Biochemist: Which surface of the target does this nanobody cover?

Structural biologist: The target is a PqqD family protein from Dyadobacter, and the nanobody covers a face where strands meet a helix. It offers exposed backbone, a hydrophobic patch and several acidic side chains. All structures and outcomes here are computed predictions, and none has been measured.

Biochemist: Here are the sequences, numbered straight along each chain rather than by an antibody scheme.

Target: MKYQLTSDQISSKVAGETVILNHNKGAYFGLDEVGVLIWDTLEKGPQTIDSLCDVVTQTYDVDMDTCKEDIDSLLKDLISEKLVEEIK

Starting nanobody: QVQLVESGGGLVQAGGSLRLSCAASGIIVSNYVMAWYRQDPGKQRALVARIKTDGSTDYDDSVKGRFTISRDNAKNTVHLQMNSLKPEDTAVYYCNAGREETGFSYWGQGTQVTVSS

The predicted pose of the binder on its target:
């Protein structure tokens, strides 16, 4: 399963590594520093949970099972707000 | 979808008080880390106060003893009681609802607070 950013997004960077995302429905979203790393990786193209975990575990000291669980939860949040979509 | 609506801002004299409210829909505030941020002119948003899911609170040093964050679960709202206001407290105040495990959050549109000397 691969994931990618949807279209029609406006994003900006805020001090302290939080990204404020402006979506068509006038809602603002934020990501913490791990979320920003995942977002930046998705900006490069479609990713799997495994490829996102590789990036996160290279930067942060977190075990692989916890990383996959946290990334899966974040992706569900992003999909629910139509910021990310699943592709084959 | 999720919406956070701030209210209670306005113009107040130094030494006065304001009570900000953040009405949430699409989420249950007790399941989120709720926070108030403020944006000074020409600066980025900064944390003012935070209430975590377990009820513990954090405050910026500049507002400790003057501001109190609280949660009303029955009304699904979060409040910021602002006492002993100073001109330096003048800013746009934003409500934020963050998911503890993912770092994903929602922002309100903000409410202006202006403290005149």
């Amino acid at each position: 399963m691969k994931y990618q950013l949807t279209s029609d997004q406006i994003s900006s960077k805020v001090a302290g590594e939080t990204v404020i995302l402006n979506h068509n429905k006038g809602a603002y979203f934020g990501l913490d520093e791990v979320g920003v790393l995942i977002w930046d990786t998705l900006e490069k193209g479609p990713q799997t949970i495994d490829s996102l975990c590789d990036v996160v575990t290279q930067t942060y000291d977190v075990d692989m099972d916890t990383c996959k669980e946290d990334i899966d939860s974040l992706l569900k949040d992003l999909i629910s707000e139509k910021l990310v979509e699943e592709i084959k | 979808q999720v919406q956070l609506v701030e209210s209670g801002g306005g113009l107040v004299q130094a030494g006065g008080s304001l009570r900000l409210s953040c009405a949430a829909s699409g989420i249950i505030v007790s399941n989120y880390v709720m926070a108030w941020y403020r944006q000074d002119p020409g600066k980025q948003r900064a944390l003012v106060a935070r209430i975590k899911t377990d009820g513990s609170t954090d405050y910026d040093d500049s507002v400790k003893g003057r501001f109190t964050i609280s949660r009303d679960n029955a009304k699904n709202t979060v409040h910021l009681q602002m006492n002993s206001l100073k001109p330096e407290d003048t800013a746009v105040y934003y409500c934020n609802a963050g998911r503890e495990e993912t770092g994903f959050s929602y922002w309100g549109q903000g409410t202006q607070v202006t403290v005149s000397s």

How do they meet?

Structural biologist: The binder's Gly103 and Ser105 in CDR3, with framework Trp107, pair backbone to backbone with target Asp32, Gly30 and Tyr28, respectively. Binder Phe104 lies between strand and helix, while Arg99, Thr102 and Tyr106 reach the helix's Asp77 or Glu81. This design is the current lead as we begin.

Biochemist: Is the F104N mutant a poorer binder than the current lead?

Structural biologist: Yes, it is predicted to be far poorer, and it is dropped. Phe104 nestles among target Phe29, Leu74, Asp77, Leu78, Glu81 and Leu83. With asparagine, no reliable binding arrangement emerges. A small polar amide probably cannot replace a ring in such greasy surroundings.

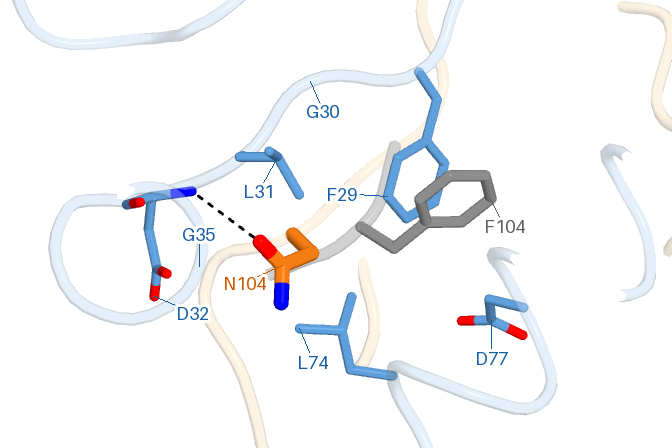
F104N is shown near target Phe29, Leu31, Leu74 and Asp77, with the old side chain gray, the new one orange and target residues blue. The close-ups each come from a single predicted structure, whose polar contacts are dashed; the description keeps to bonds found in a majority of the models.

Biochemist: How does G103Y change binding?

Structural biologist: It erodes predicted binding, so glycine stays. Tyrosine keeps the backbone bond to target Asp32, adds contacts with Val34, Gly35, Ile38 and Leu74, and hydrogen-bonds to Asp70. However, binder Thr102 no longer rests against target Ser73 and Leu74, nor binder Arg99 against Asp77. The ring seems to win its place at its neighbors' expense.

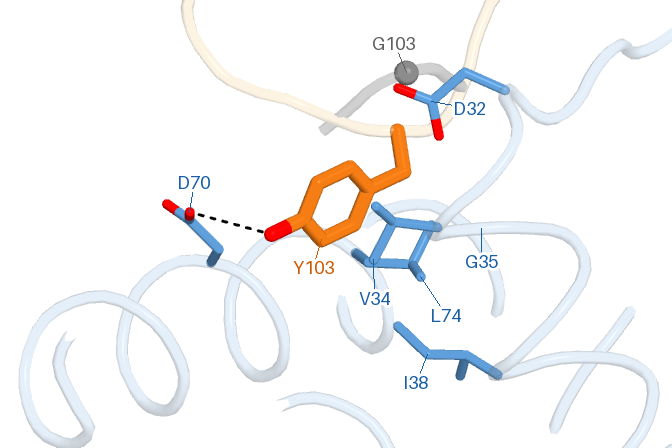
G103Y is shown with target Asp32, Val34, Ile38, Asp70 and Leu74.

Biochemist: Is T57I likely to reinforce the interaction?

Structural biologist: Yes, the prediction is a stronger interaction, and this mutant becomes the current lead. Neither threonine nor isoleucine at this CDR2 position makes steady contact with the target, so the contacts do not explain the gain.

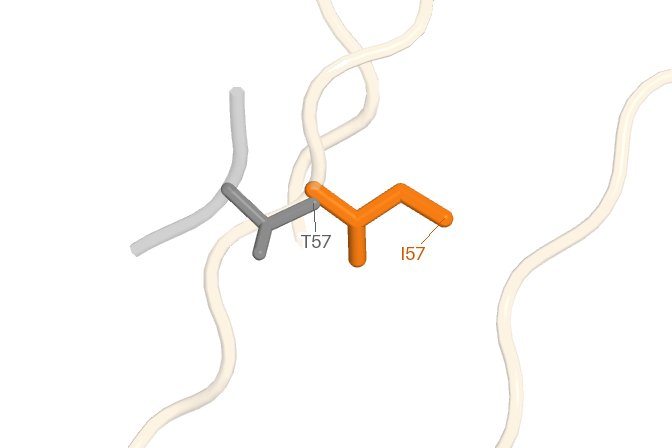
T57I is shown with no target residue near enough to draw.

Biochemist: In which direction do G98L and T102Y, both in CDR3, push binding?

Structural biologist: Upward in the prediction, and both are carried forward. Position 98 has no lasting target contact before or after. Tyr102 retains threonine's contacts with target Ser73 and Leu74 and its hydrogen bond to Asp77, while the larger ring also leans on Asp70 and Asp77. Binder Gln1 and Val2 now engage target Glu81, although Phe104 loses touch with it and Arg99 gives up its salt bridge to Asp77. Broader coverage of the helix may help, but neither swap can take sole credit.

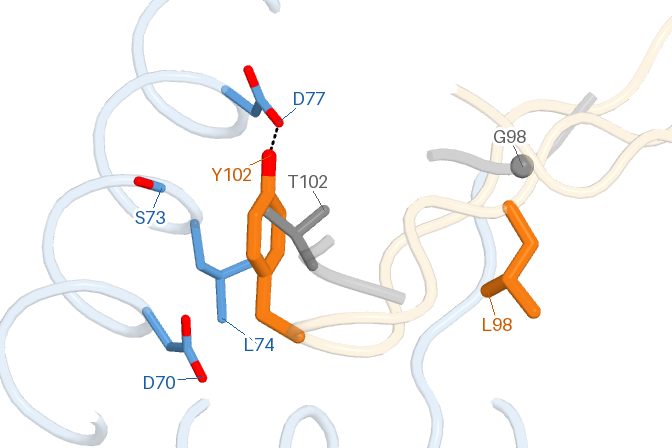
T102Y and G98L are shown with target Asp70, Ser73, Leu74 and Asp77.

Biochemist: Do Y102D and S105F compromise binding relative to the current lead?

Structural biologist: Yes, severely, by prediction, and neither is kept. Tyr102 lies along the helix and Ser105 pairs with target Gly30, but the mutant cannot be placed with confidence. Aspartate may be repelled by target Asp77, and phenylalanine may crowd the paired strands.

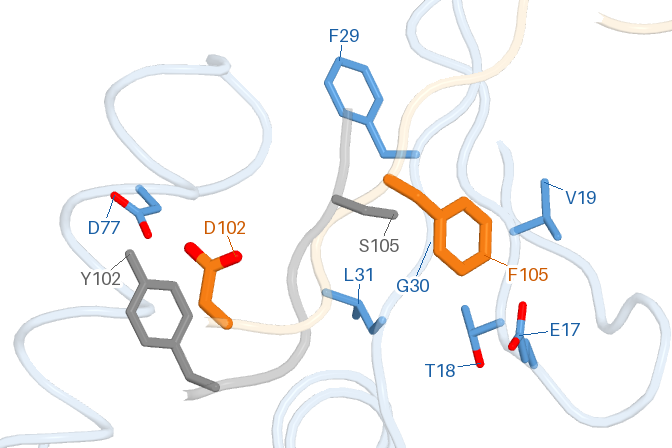
S105F and Y102D are shown with target Thr18, Phe29, Gly30 and Asp77.

Biochemist: Is the mutant with Y102F and G103P a poorer binder?

Structural biologist: Yes, it is modelled as much poorer, so the current lead stands. Its placement is uncertain, which leaves only chemical inference. Phenylalanine lacks the hydroxyl that can bond to target Asp77, while proline restricts the backbone and removes its amide hydrogen just where Gly103 pairs with target Asp32.

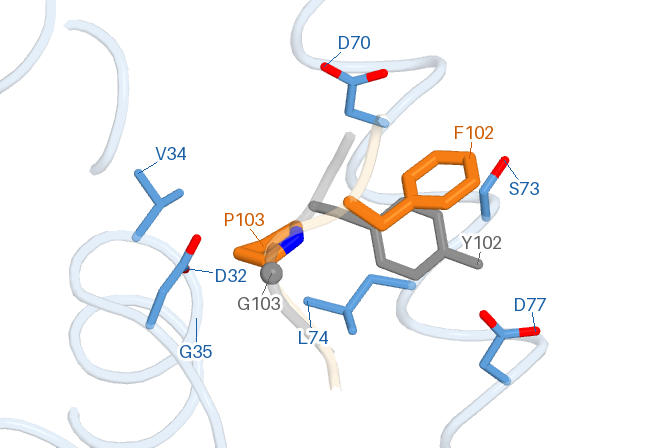
Y102F and G103P are shown with target Asp32, Ser73, Leu74 and Asp77.

Biochemist: Are I28T and Y102T likely to reinforce the interaction?

Structural biologist: No, it is expected to stay about the same, and the swaps are not adopted. Binder position 28, in CDR1, holds no steady contact either way. Thr102 covers less of the helix but still touches target Ser73 and Leu74 and bonds to Asp77. Binder Gln1 and Val2 release target Glu81, while Phe104 regains its contact there, Tyr106 hydrogen-bonds to it, and Arg99 recovers its salt bridge. These exchanges may cancel out, suggesting that tyrosine is not essential at 102.

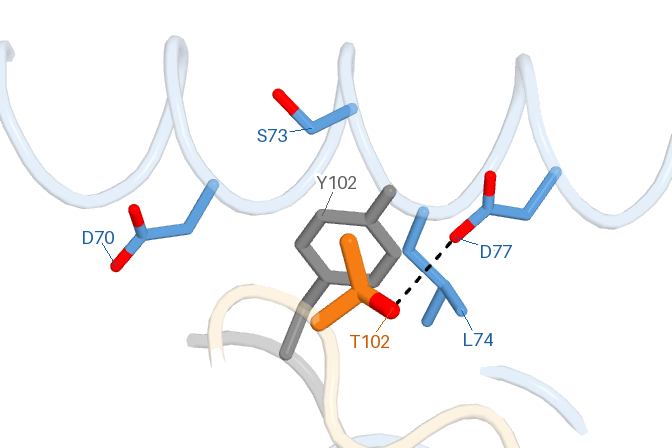
Y102T is shown with target Asp70, Ser73, Leu74 and Asp77.

Biochemist: Which way do Y32V and R99K push binding?

Structural biologist: Predicted binding goes up, and both join the current lead. Binder position 32, in CDR1, makes no persistent contact as tyrosine or valine. Arg99 has no steady partner going into this swap, whereas Lys99 lies against target Asp77 and forms a salt bridge with it. That charge pairing is a plausible reason, though the two swaps are not separated.

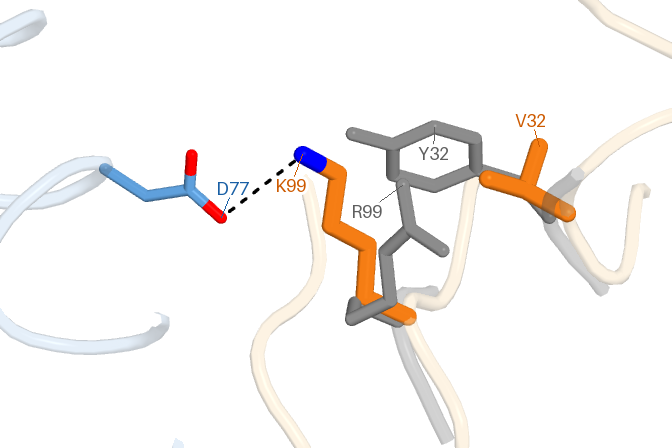
R99K and Y32V are shown with target Asp77.

Biochemist: Does E101Y compromise binding?

Structural biologist: Yes, computed binding weakens, so Glu101 stays. Either side chain at this CDR3 position only grazes target Asp70. Elsewhere, binder Gln1 loses a hydrogen bond to the backbone of target Ser80, but the local contacts offer little explanation.

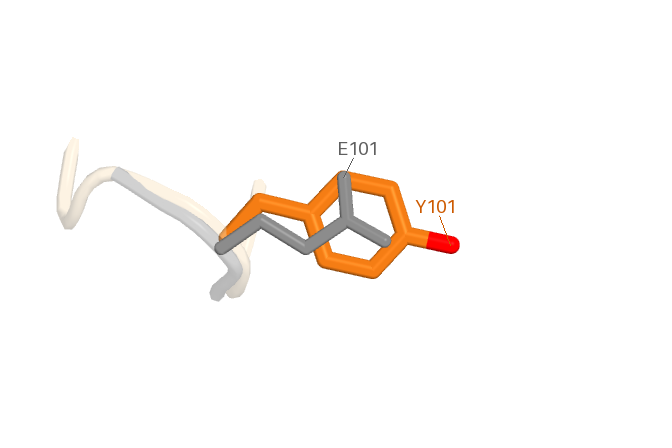
E101Y is shown with no target residue close enough to include.

Biochemist: Do G103L and S105L make a poorer binder?

Structural biologist: Yes, a far poorer one in the prediction, and both are discarded. The original residues pair with the backbone of target Asp32 and Gly30, and the mutant finds no dependable fit. Leucine can make the same backbone bonds in principle, so I suspect the added bulk hinders a close approach.

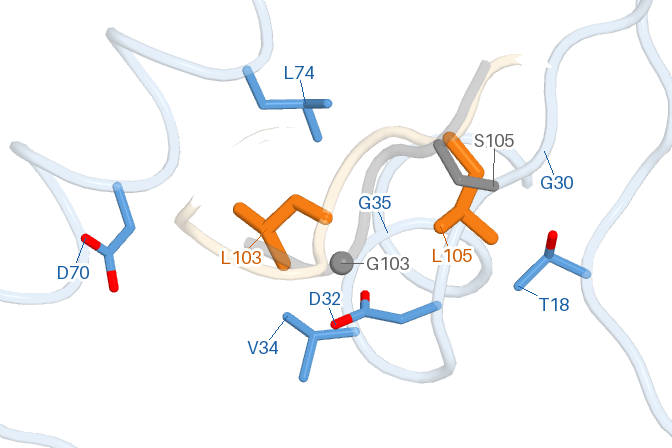
S105L and G103L are shown with target Thr18, Gly30, Asp32 and Leu74.

Biochemist: Briefly, what do Y102S and F104Y do to binding?

Structural biologist: They sharply erode modelled binding and are left behind. In the current lead, Tyr102 bonds to target Asp77, and Phe104 sits among target Phe29, Leu31, Leu74, Asp77 and Leu78. The mutant yields no trustworthy complex. Serine may cover too little helix, or the new hydroxyl at 104 may be costly to bury.

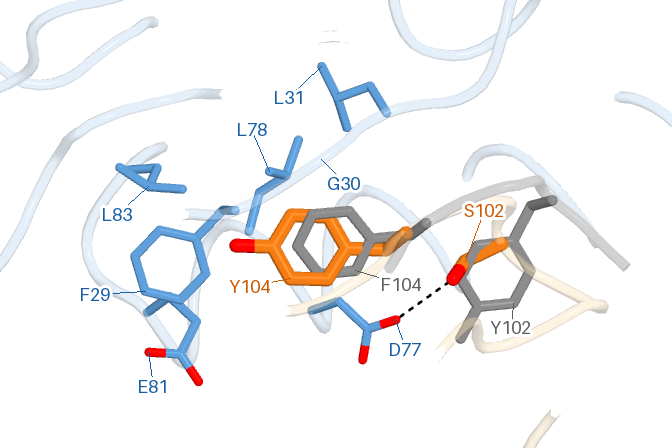
F104Y and Y102S are shown with target Phe29, Leu31, Asp77, Leu78 and Leu83.

Biochemist: Is the interaction likely to be reinforced by Y102L and Y106L?

Structural biologist: No, it is predicted to be badly undermined, so both tyrosines remain. Tyr102 meets target Ser73, Leu74 and Asp77, while Tyr106 spans target Phe29 and Glu81. The leucines' contacts cannot be assigned reliably. They lack both the flat ring and the hydroxyl, which may matter where hydrophobic and acidic residues adjoin.

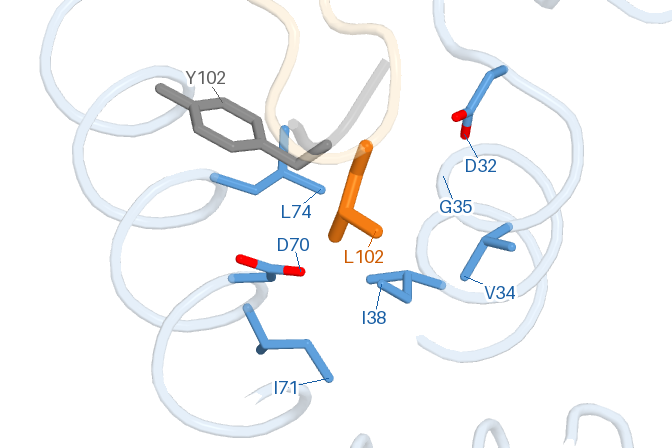
Y102L is shown with target Asp32, Val34, Ile38, Asp70 and Leu74.

Biochemist: In which direction do F104I and S105P move binding?

Structural biologist: Steeply downward, the prediction says, and the current lead is unchanged. No convincing bound structure appears. Branched isoleucine may fit poorly where the ring sits between target Phe29 and the helix leucines, and proline has no amide hydrogen to offer target Gly30. Either could be responsible.

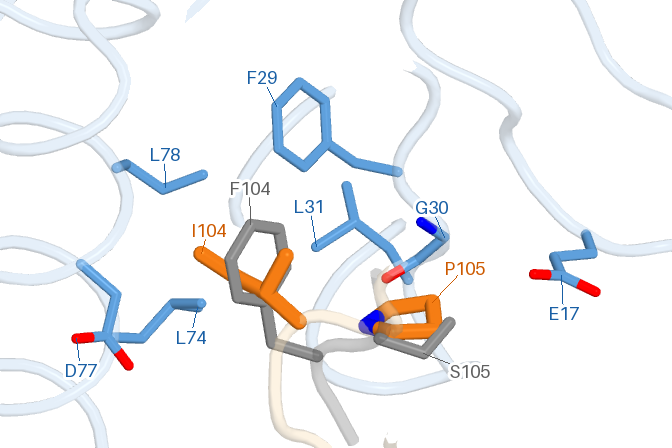
F104I and S105P are laid onto the earlier design's pose, beside target Phe29, Gly30, Leu74 and Leu78.

Biochemist: Do E101D and Y102G compromise binding?

Structural biologist: Yes, the expected loss is large, and neither is retained. Asp101 gains a hydrogen bond to target Ser73, where glutamate merely brushes Asp70. But Gly102 only skims the surface, giving up tyrosine's hold on the helix and its bond to Asp77. Binder Gln1 and Val2 also let go of target Ser80 and Glu81. Extra contacts from Phe104 to target Glu81 and Leu83 apparently cannot compensate.

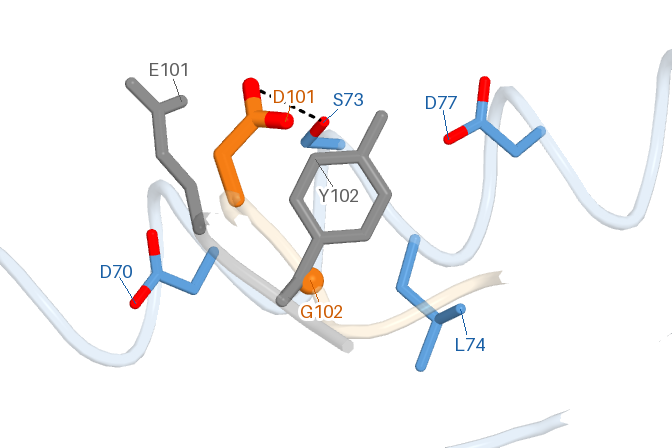
Y102G and E101D are shown with target Asp70, Ser73, Leu74 and Asp77.

Biochemist: Is the mutant with Y102V and F104D a poorer binder than the current lead?

Structural biologist: Yes, it is computed to be much poorer and is set aside. Val102 keeps only the contact with target Leu74, with no hydrogen bond to Asp77. Asp104 still touches target Phe29 and Leu74 but loses Leu31 and Leu78, and its negative charge sits close to Asp77, probably causing repulsion. Binder Trp107 also parts from target Phe29, and Gln1 loses its bond to target Ser80.

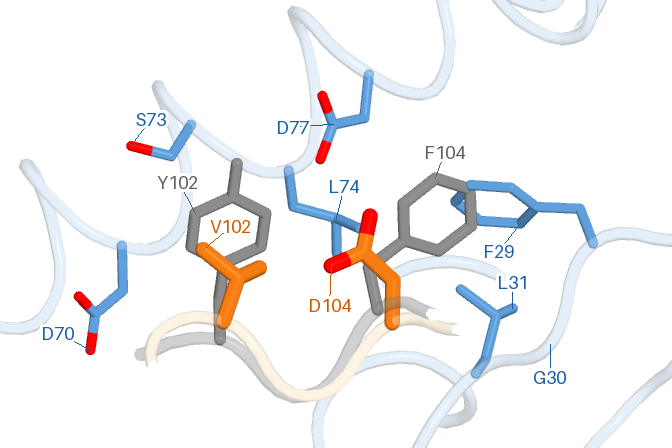
F104D and Y102V are shown with target Phe29, Leu31, Leu74 and Asp77.

Biochemist: In short, how do Y102W and G103T change binding?

Structural biologist: They greatly erode predicted binding and are not taken up. Tyr102 and Gly103 bond to target Asp77 and Asp32, respectively, whereas the mutant has no well-defined position on the target. A larger ring beside a branched residue may be more than this stretch of loop can accommodate.

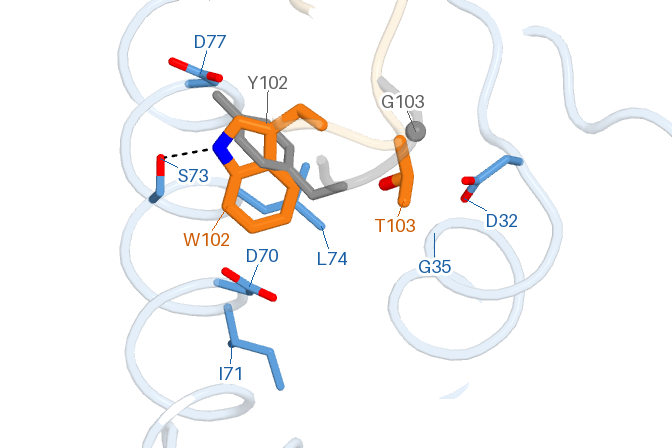
Y102W and G103T are shown with target Asp32, Asp70, Leu74 and Asp77.

Biochemist: Which design comes out best overall?

Structural biologist: The one carrying Y32V, T57I, G98L, R99K and T102Y. It is predicted to bind far better than the starting nanobody, and its interface is modelled with confidence.

Its sequence is: QVQLVESGGGLVQAGGSLRLSCAASGIIVSNVVMAWYRQDPGKQRALVARIKTDGSIDYDDSVKGRFTISRDNAKNTVHLQMNSLKPEDTAVYYCNALKEEYGFSYWGQGTQVTVSS

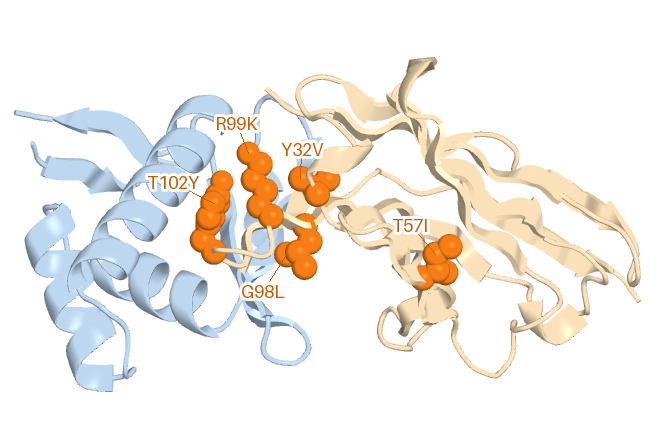
The whole final complex is shown with the target pale blue, the binder pale orange and the side chains that differ from the start as orange spheres.

Biochemist: So what does this target want from a binder?

Structural biologist: The predictions favor a backbone that pairs with target Asp32, Gly30 and Tyr28 through binder positions 103, 105 and 107. Glycine suits 103 and serine suits 105, although 105 is only ever changed alongside another position. Phenylalanine at 104 fills the hydrophobic patch between strand and helix, while the rings of Tyr106 and Trp107 cover target Phe29.

Along the helix, they favor partners for target Asp77: a positive lysine at 99, and tyrosine or threonine at 102 to provide both a hydrogen bond and contact with Leu74. The binder's Gln1 and Val2 add contacts at target Glu81. Ile57 is favored without an evident contact, while Val32 and Leu98 have no separately demonstrated benefit.

The predictions argue against small polar or acidic residues at 104 and tyrosine at 101 or 103. On the less direct evidence of paired swaps, they also disfavor bulk or proline at 103 and 105, a tiny, acidic or hydroxyl-free residue at 102, and losing the ring at 106.